RsfS, here from Anaplasmataceae, is a bacterial ribosomal silencing factor that keeps the large and small ribosomal subunits from joining. The site in question spans a loop, the face of a sheet and a helical stretch near the C-terminus, and its partner is a three-helix minibinder of 91 residues.

Target sequence: MNLSKSKKPFSSPEELKELIVFILDKHKANNIVTINISNKSNLAEHLIIASGESSYHVKSLAERIRKEIKPHKKLSIEGLKDGNWVVINCYNILIHIFRPEVREYYQLENLWNSQVHEENEKL

Starting binder: SLYDEYYEKNKALFERLADLFEQYAAAFERGAPPAEVQAIVAEIQAVNNQIQAVIDEMKAKGLKPDQRSGDGLLRRLLRAIIRARRAPPRQ

Modelled complex:
């Protein structure tokens, strides 16, 4: 989102999810999966799961999201120091960024029996 | 009532899900083997499928799922996820 005079870059949880997916895709995150859990929970609407190639890349992805979102919404981040599994909680969106081998071990996306969603939004 | 039956079933399923998330986090704190983790994941998947079935039935009958019944439960789920994240990964 450029420095336009318009409102915040998002006005809904759906728009915030799209922005986060855009940031992840722009910075070359792998295997971006989104899960809509609003029908199963009142407090979380979207779960976003992605992989980074290295601990550095995982940390960089998380920092990019923090930089873009923090001016507009409060967020919390855990796991940034290690870069193996970073969790970001923002609004009604839970974001998980993993090293690939860590992602496979924890099987977090399998907890919701999710469909894989194409990370590049190829339509 | 039918709505009350769905409400109680959905509430029970979310309570069970919260307990399973606690087991998930505890397994990592113990350094559980992948087979134990997989078993807990499979149980969580089964509960999530049941919750979805309840939601689908409610929608088919023109009922809305109770959005407030899960608020305290979601906080427990979030804490369990955060605890799972903090535990060292099994090597």
């Amino acid at each position: 989102m450029n420095l336009s005079k318009s409102k915040k870059p998002f006005s809904s949880p759906e728009e915030l999810k799209e922005l986060i997916v855009f940031i992840l895709d722009k910075h070359k995150a792998n295997n971006i999966v989104t899960i809509n859990i609003s029908n199963k929970s009142n407090l979380a609407e979207h779960l976003i799961i992605a992989s980074g190639e290295s601990s550095y890349h995982v940390k960089s992805l998380a920092e990019r999201i923090r930089k873009e979102i923090k001016p507009h919404k409060k967020l919390s981040i855990e796991g940034l120091k290690d870069g193996n599994w970073v969790v970001i909680n923002c609004y009604n969106i839970l974001i998980h960024i993993f090293r690939p081998e860590v992602r496979e071990y924890y099987q977090l996306e399998n907890l919701w029996n999710s469909q894989v969603h194409e990370e590049n939004e190829k339509l | 009532s039918l709505y009350d039956e769905y409400y109680e079933k959905n509430k029970a399923l979310f309570e069970r899900l919260a307990d399973l998330f606690e087991q998930y986090a505890a397994a990592f704190e113990r350094g559980a083997p992948p087979a134990e983790v997989q078993a807990i994941v499979a149980e969580i998947q089964a509960v999530n499928n049941q919750i979805q079935a309840v939601i689908d039935e409610m929608k088919a009958k023109g009922l809305k799922p109770d959005q407030r019944s899960g608020d305290g439960l979601l906080r427990r789920l979030l804490r369990a996820i955060i605890r799972a994240r903090r535990a060292p990964p099994r090597q």

On the target, the loop runs from S38 to L43, the sheet presents E78, W85, V87 and L94, and the helical stretch carries Y105, Y106, N110, L111 and W112.

Every structure and verdict here comes from computation, with no affinity measured. Each round mutates the baseline, meaning the best binder so far.

Problem: In round 1, how do Q67→F and L74→E affect complex formation?

Solution: It is predicted to be about the same, so the baseline stays. Binder loop residue Q67 hydrogen-bonds through its backbone to target N42, whereas F67 only grazes the target. On helix 3, position 74 trades packing against target L43 for packing against N42.

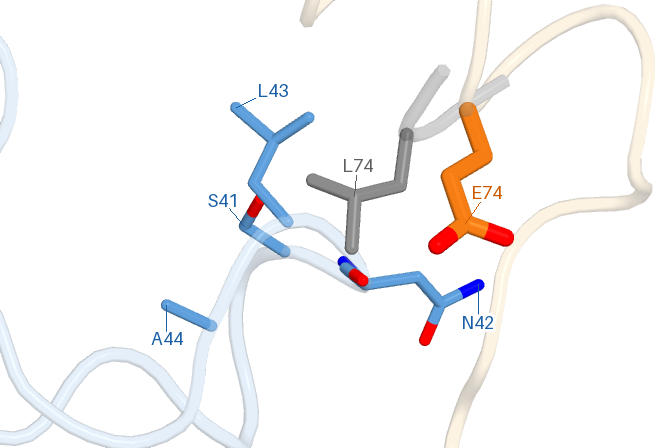
L74→E beside target N42 and L43, with the old side chain gray, the new one orange and target residues blue. These views use one predicted model apiece and draw its polar contacts as dashes; the text follows the consensus of the predictions, so the two can differ.

Problem: If L74→Q and R90→N are made in round 2, does binding suffer?

Solution: No, predicted binding improves, and this becomes the baseline. The binder shifts, and Q74 rests against target I37 where leucine lay against L43. Position 90 has no steady contact in either form, which points to Q74 as the likelier cause without isolating it.

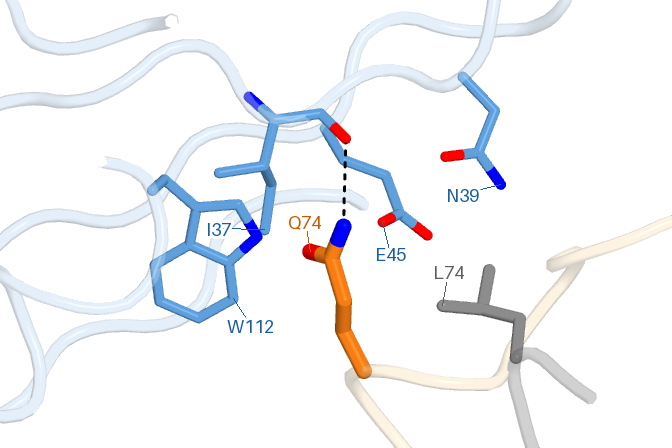
L74→Q near target I37 and N39, with the old binder laid onto the new pose.

Problem: What happens to binding in round 3, with G31→F, R75→L and I82→H?

Solution: It likely falls sharply, and no reliable complex emerges. In the baseline, helix 3 uses R75 to hydrogen-bond to target N89 and the Y91 backbone, and I82 to pack against target E78. Loop residue G31 just brushes target Y105. Leucine's side chain cannot form hydrogen bonds, though any of the three mutations could be responsible.

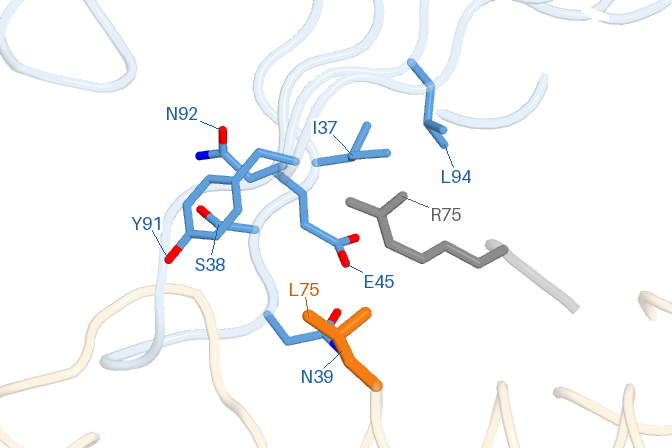
R75→L near target Y91, N92 and L94, overlaid on the baseline pose.

Problem: Are F14→D and G70→W, in round 4, likely to make the binder stickier?

Solution: No, it is predicted to be far less sticky, with no dependable placement. F14 on helix 1 has no steady target contact, and loop residue G70 only skims target N39, so lost contacts explain little. Replacing flexible glycine with bulky tryptophan may strain the binder's loop.

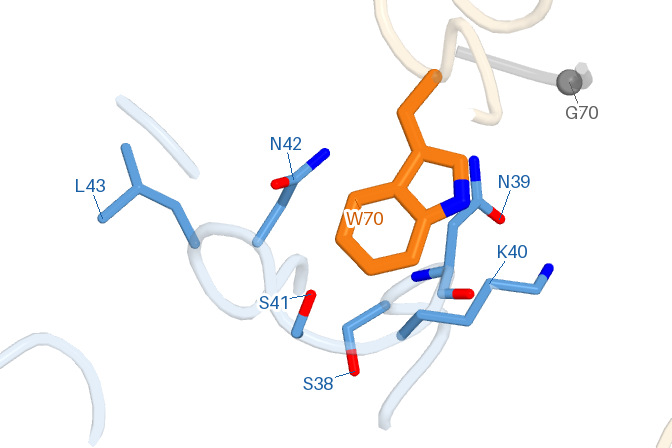
G70→W beside target S38 to L43, overlaid on the baseline pose.

Problem: Would skipping round 5, with F14→Q, S69→F and A84→I, mean missing a better binder?

Solution: Yes, predicted binding is far better, and all three carry forward. The pose shifts, and two previously idle positions engage. Q14 hydrogen-bonds to the backbone of target K40 and N42, while I84 on helix 3 packs against target W85 and Y106. An amide plausibly suits exposed loop backbone, as a branched hydrocarbon suits aromatic rings. F69 hardly reaches the target. Elsewhere, binder F21 settles against target L111 and W112, though hydrogen bonds to target Y105 and Y106 are lost.

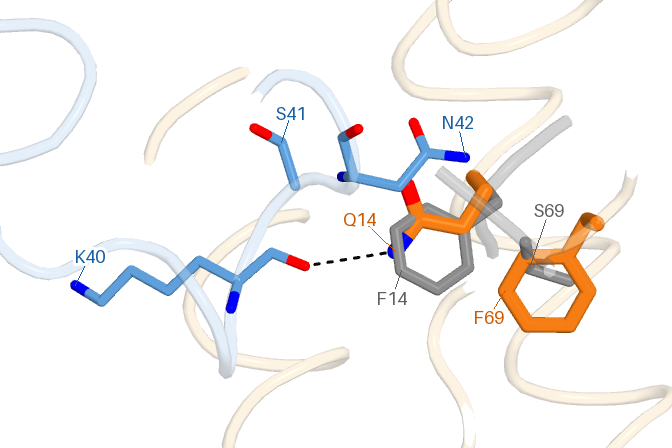
F14→Q and S69→F near target K40, S41 and N42, with the old binder laid onto the new pose.

Problem: Which binds more tightly in round 6, the baseline or a variant with Q45→L and Q52→T?

Solution: The baseline, by a wide predicted margin; the variant finds no convincing pose. On helix 2, Q45 hydrogen-bonds to the backbone of target N110, while Q52 lightly touches target N39 and K40. Leucine cannot replace that bond, a plausible source of the loss.

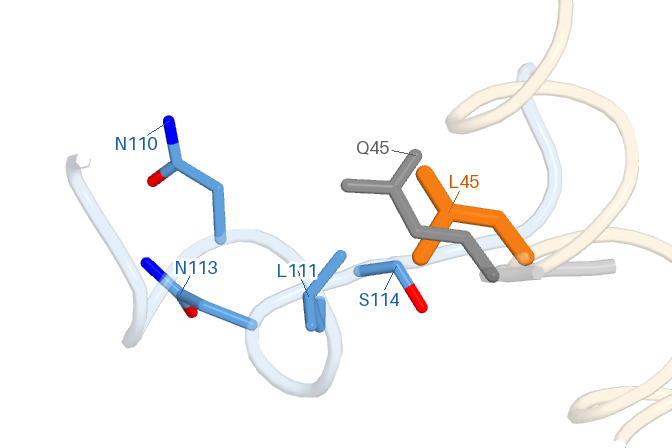
Q45→L near target N110 and L111, overlaid on the baseline pose.

Problem: How does complex formation respond to Q45→S and I51→Y in round 7?

Solution: It is predicted to be strongly disfavored. Serine is polar but apparently too short to reach the backbone of target N110. Farther along helix 2, Y51 extends isoleucine's packing on target K40 to N39, yet binder N48 and Q67 lose contacts with K40, perhaps displaced by the ring.

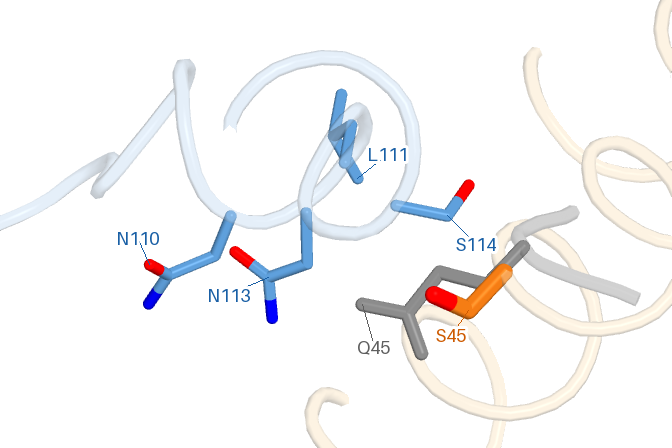
Q45→S with target N110, L111 and N113.

Problem: Would binding suffer from A12→E and Q14→F in round 8?

Solution: Yes, it is predicted to suffer badly. Restoring phenylalanine removes the hydrogen bonds to the backbone of target K40 and N42, the pose shifts, and binder F21 leaves target L111. Position 12 makes no steady contact either way, so losing Q14 is the likelier explanation.

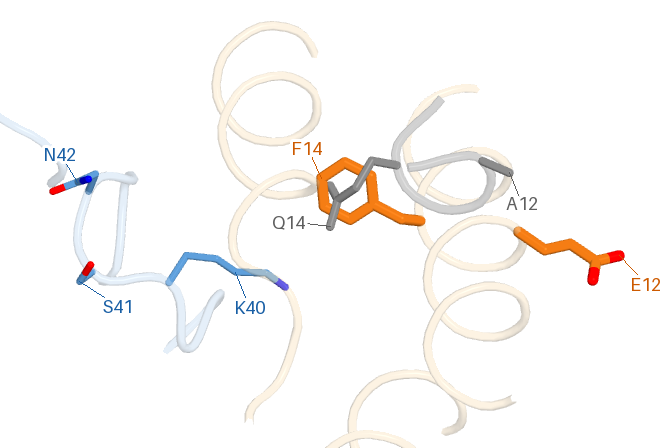
Q14→F and A12→E with target K40, S41 and N42.

Problem: Where does binding go in round 9, with I81→V and R85→A?

Solution: It likely drops steeply. On helix 3, V81 still packs against target L43. A85 still touches target W85, but gives up arginine's hydrogen bond to that residue's backbone and its salt bridge with target D82. Both side chains shrink, so reduced bulk may matter as much as lost charge.

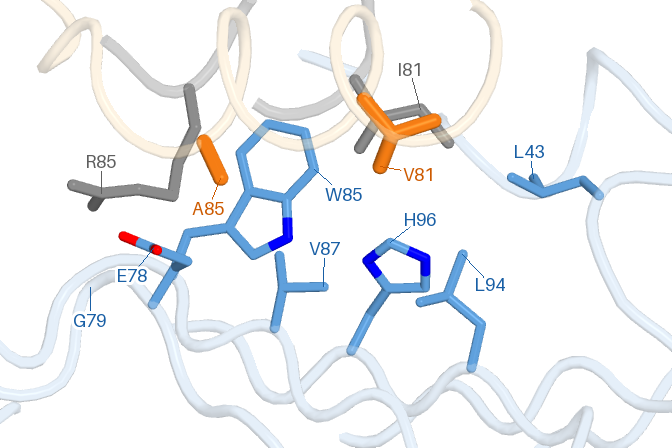
R85→A and I81→V with target L43, W85 and V87.

Problem: Do L17→F and Q74→R make for a stickier binder in round 10?

Solution: No, likely a less sticky one. Position 17 on helix 1 switches from target S41 to W112, while binder F21 loses its contact with W112, suggesting that the rings compete. R74 keeps glutamine's hydrogen bond to the target L43 backbone but drops those to N92 and the N42 backbone.

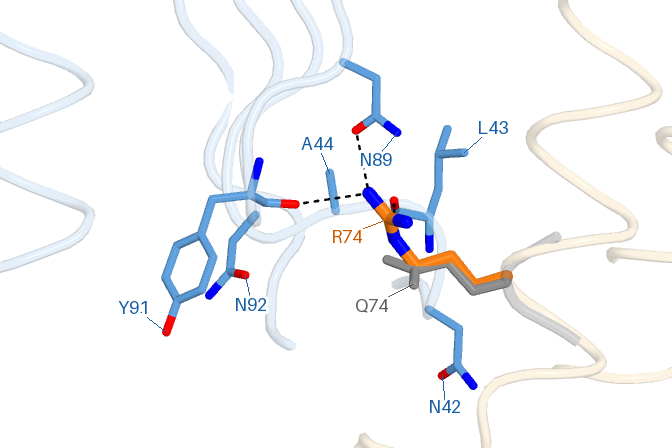
Q74→R with target N42, L43 and N92.

Problem: Would leaving out round 11, with Q45→R and N49→Y, cost us a better binder?

Solution: No, predicted binding declines. R45 keeps the bond to the target N110 backbone and adds one to that of N113, while Y49 packs against target H117 where asparagine made only glancing contacts. These gains do not explain the decline. The cost may lie at the target loop, where binder Q67 and Q74 lose bonds to the K40 and N42 backbone.

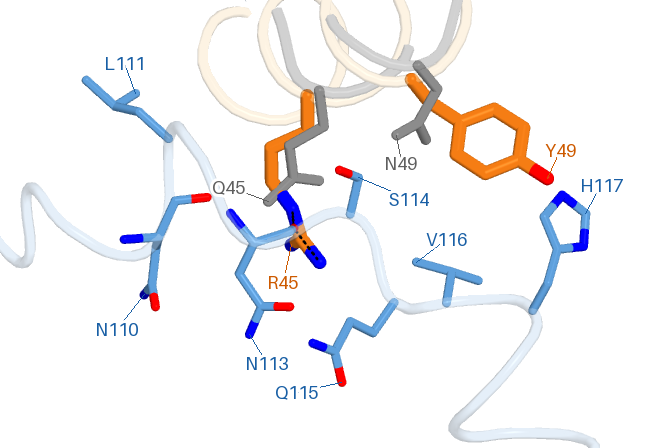
Q45→R and N49→Y with target N110, N113 and H117.

Problem: In round 12, does the baseline or the variant with Q14→S and Q74→V hold on more tightly?

Solution: The baseline is predicted to hold far more tightly, and the variant cannot be placed reliably. Both glutamines hydrogen-bond to the target loop's backbone, Q14 at K40 and N42, and Q74 at N42 and L43. Serine probably lacks the reach, and valine has no polar group to offer.

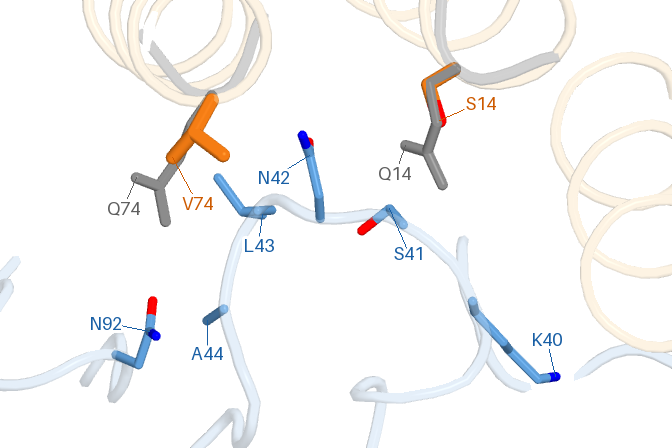
Q74→V and Q14→S near target K40, N42 and L43, overlaid on the baseline pose.

Problem: What do K9→R, N48→Q and L77→M do to complex formation in round 13?

Solution: They are predicted to leave it about level, so the baseline stands. On helix 2, Q48 retains asparagine's contacts with target K40 and L111 and adds a hydrogen bond to W112. M77 packs against target N42 and L43 as leucine does, and position 9 stays unengaged. Binder Q14 and Q67 lose bonds to target K40, possibly offsetting the gain.

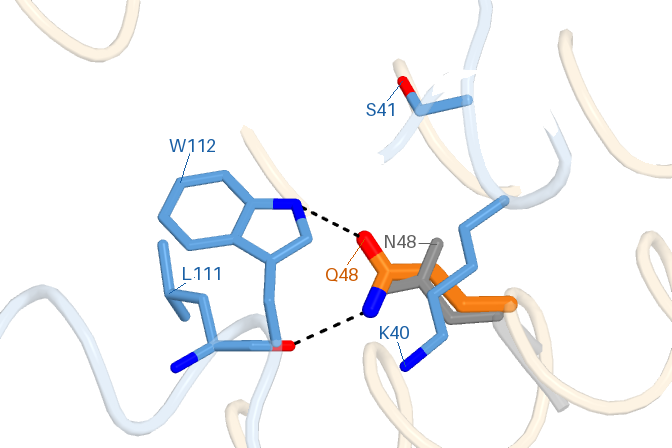
N48→Q with target K40, L111 and W112.

Problem: If round 14 introduces N49→S and I51→Q, does binding suffer?

Solution: Yes, severely in the prediction, which yields no trustworthy pose. Binder N49 only brushes the target, but I51 lies against target K40. Lysine has a long hydrocarbon stem, which may suit isoleucine better than polar glutamine.

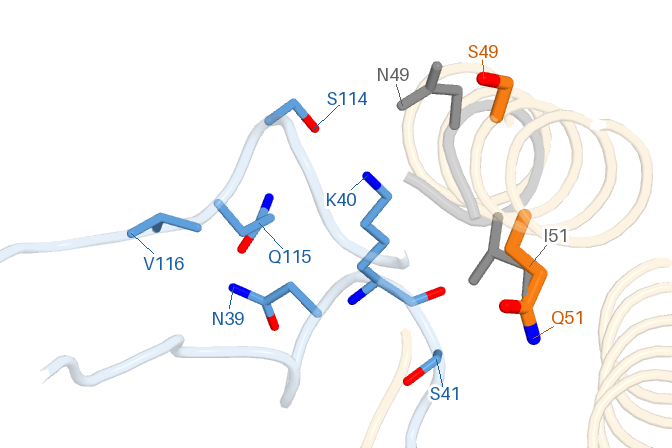
I51→Q and N49→S with target N39, K40 and S114.

Problem: What becomes of binding with L17→Q and I82→L in round 15?

Solution: It likely goes up, and this variant becomes the baseline. Q17 preserves leucine's packing against target S41 and adds hydrogen bonds to S41 and the K40 backbone, although binder Q14 and Q67 give up their bonds to K40. L82 touches target E78 and V87 just as isoleucine does. The new amide beside the polar loop therefore looks like the main contributor, though it is not tested alone.

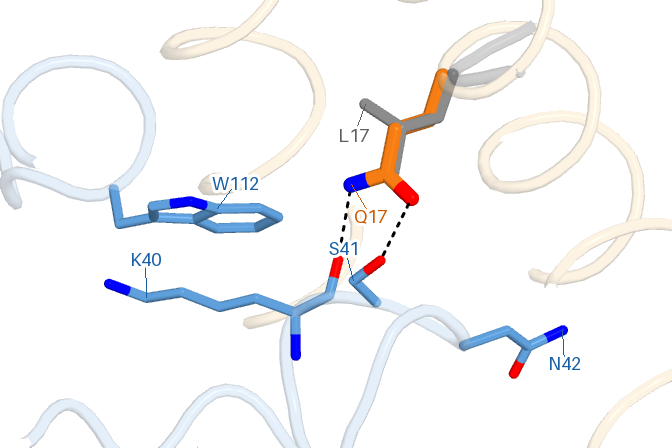
L17→Q with target K40, S41 and N42.

Problem: Is the binder stickier with F21→L, F69→R and L82→S in round 16?

Solution: No, it is likely about as sticky, and the baseline stays. Where F69 hardly touches, R69 hydrogen-bonds to the backbone of target S38, S41, N42 and A44. However, L21 loses most of phenylalanine's packing against target L111 and W112, and S82 swaps packing on the sheet for a hydrogen bond to target E78. Polar gains and hydrophobic losses may cancel.

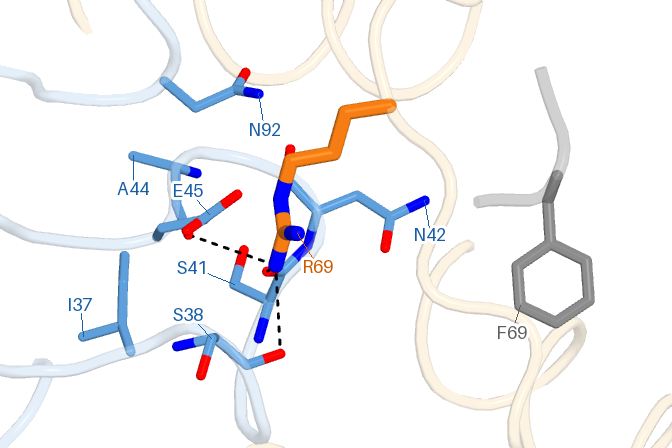
F69→R near target S38, S41, N42 and A44, with the old binder laid onto the new pose.

Problem: Would dropping round 17, with Q38→E, R68→K and R85→L, mean overlooking a better binder?

Solution: No, predicted binding is about the same, and none is kept. Binder positions 38 and 68 contribute little contact before or after. In this baseline R85 simply packs against target W85, and leucine does likewise while also reaching V87. A positive charge thus seems dispensable here.

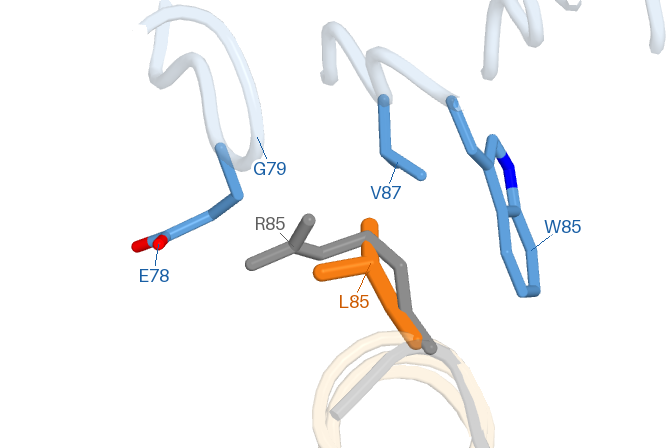
R85→L with target W85 and V87.

Problem: Compare the baseline with round 18's variant, carrying Q45→Y, N49→Y and L78→W: which binds more tightly?

Solution: The baseline is predicted to. Y45 packs against target N110 and L111 but lacks glutamine's hydrogen bond to the N110 backbone, and Y49 finds no steady partner. W78 spreads from target L94 onto V87 and N89. Meanwhile binder I44 and L82 lose packing on target L111 and V87, respectively, so the large rings may crowd their neighbors.

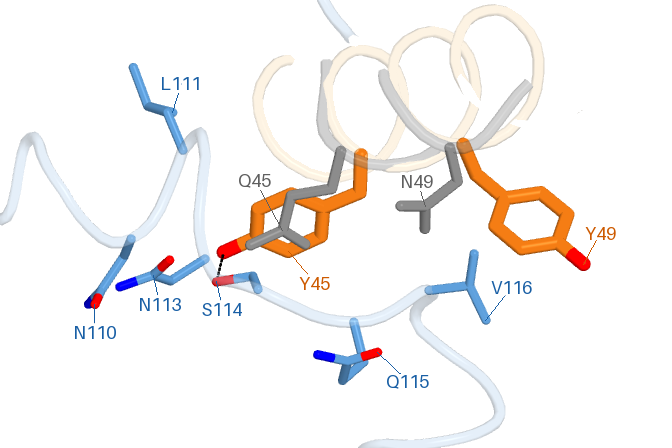
Q45→Y and N49→Y with target N110, L111 and S114.

Problem: How does complex formation fare with Q45→K, Q74→E and L77→F in round 19?

Solution: It is predicted to be heavily disfavored. K45 still hydrogen-bonds to target N110, but no longer to its backbone, and leaves L111. E74 loses the bond to the target L43 backbone, perhaps because a carboxylate cannot donate a hydrogen bond as an amide can. F77 keeps contact with target L43 but not N42.

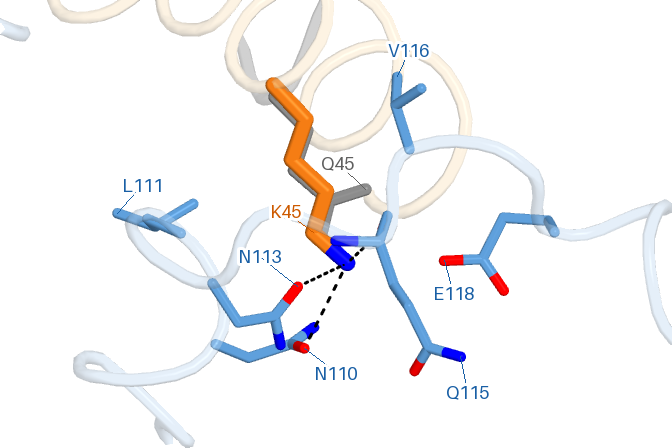
Q45→K with target N110, L111 and N113.

The best design overall comes from round 15. It carries F14→Q, L17→Q, S69→F, L74→Q, I82→L, A84→I and R90→N, has a confidently modelled interface, and is predicted to bind far better than the start.

Final binder: SLYDEYYEKNKALQERQADLFEQYAAAFERGAPPAEVQAIVAEIQAVNNQIQAVIDEMKAKGLKPDQRFGDGLQRRLLRAILRIRRAPPNQ

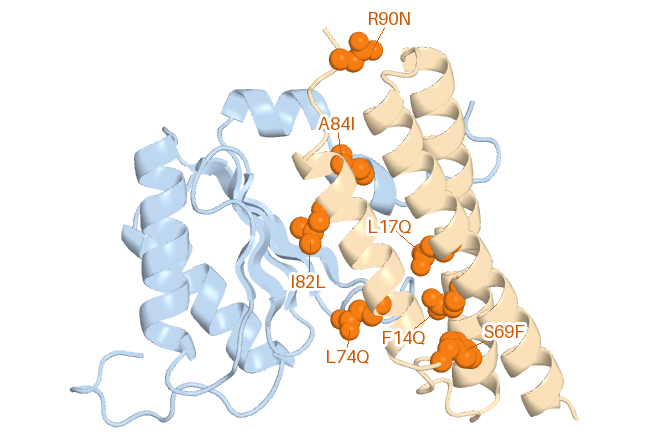
The final complex, with the target pale blue, the binder pale orange and side chains that differ from the start as orange spheres.

Along the target's K40 to L43 loop, the predictions favor long, neutral side chains that can hydrogen-bond to backbone: glutamines at binder positions 14, 17 and 74. They favor amides against the backbone of target N110 and L111 too, supplied by binder Q45 and N48, with glutamine apparently tolerated at 48.

Around those bonds, they favor hydrophobic packing. Binder F21 covers target L111 and W112, binder I51 meets target K40, and binder L77 and I81 lie against target L43. Binder L82 and I84 reach the target's sheet at V87 and W85, while position 85 seems to accept arginine or leucine.

The predictions discourage replacing Q14, Q45 or Q74, shrinking positions 81 and 85 together, and crowding the interface with extra aromatic rings. Because the mutations come in groups, these preferences remain inferences, but a new contact seems worth little if it displaces the amides and packing already in place.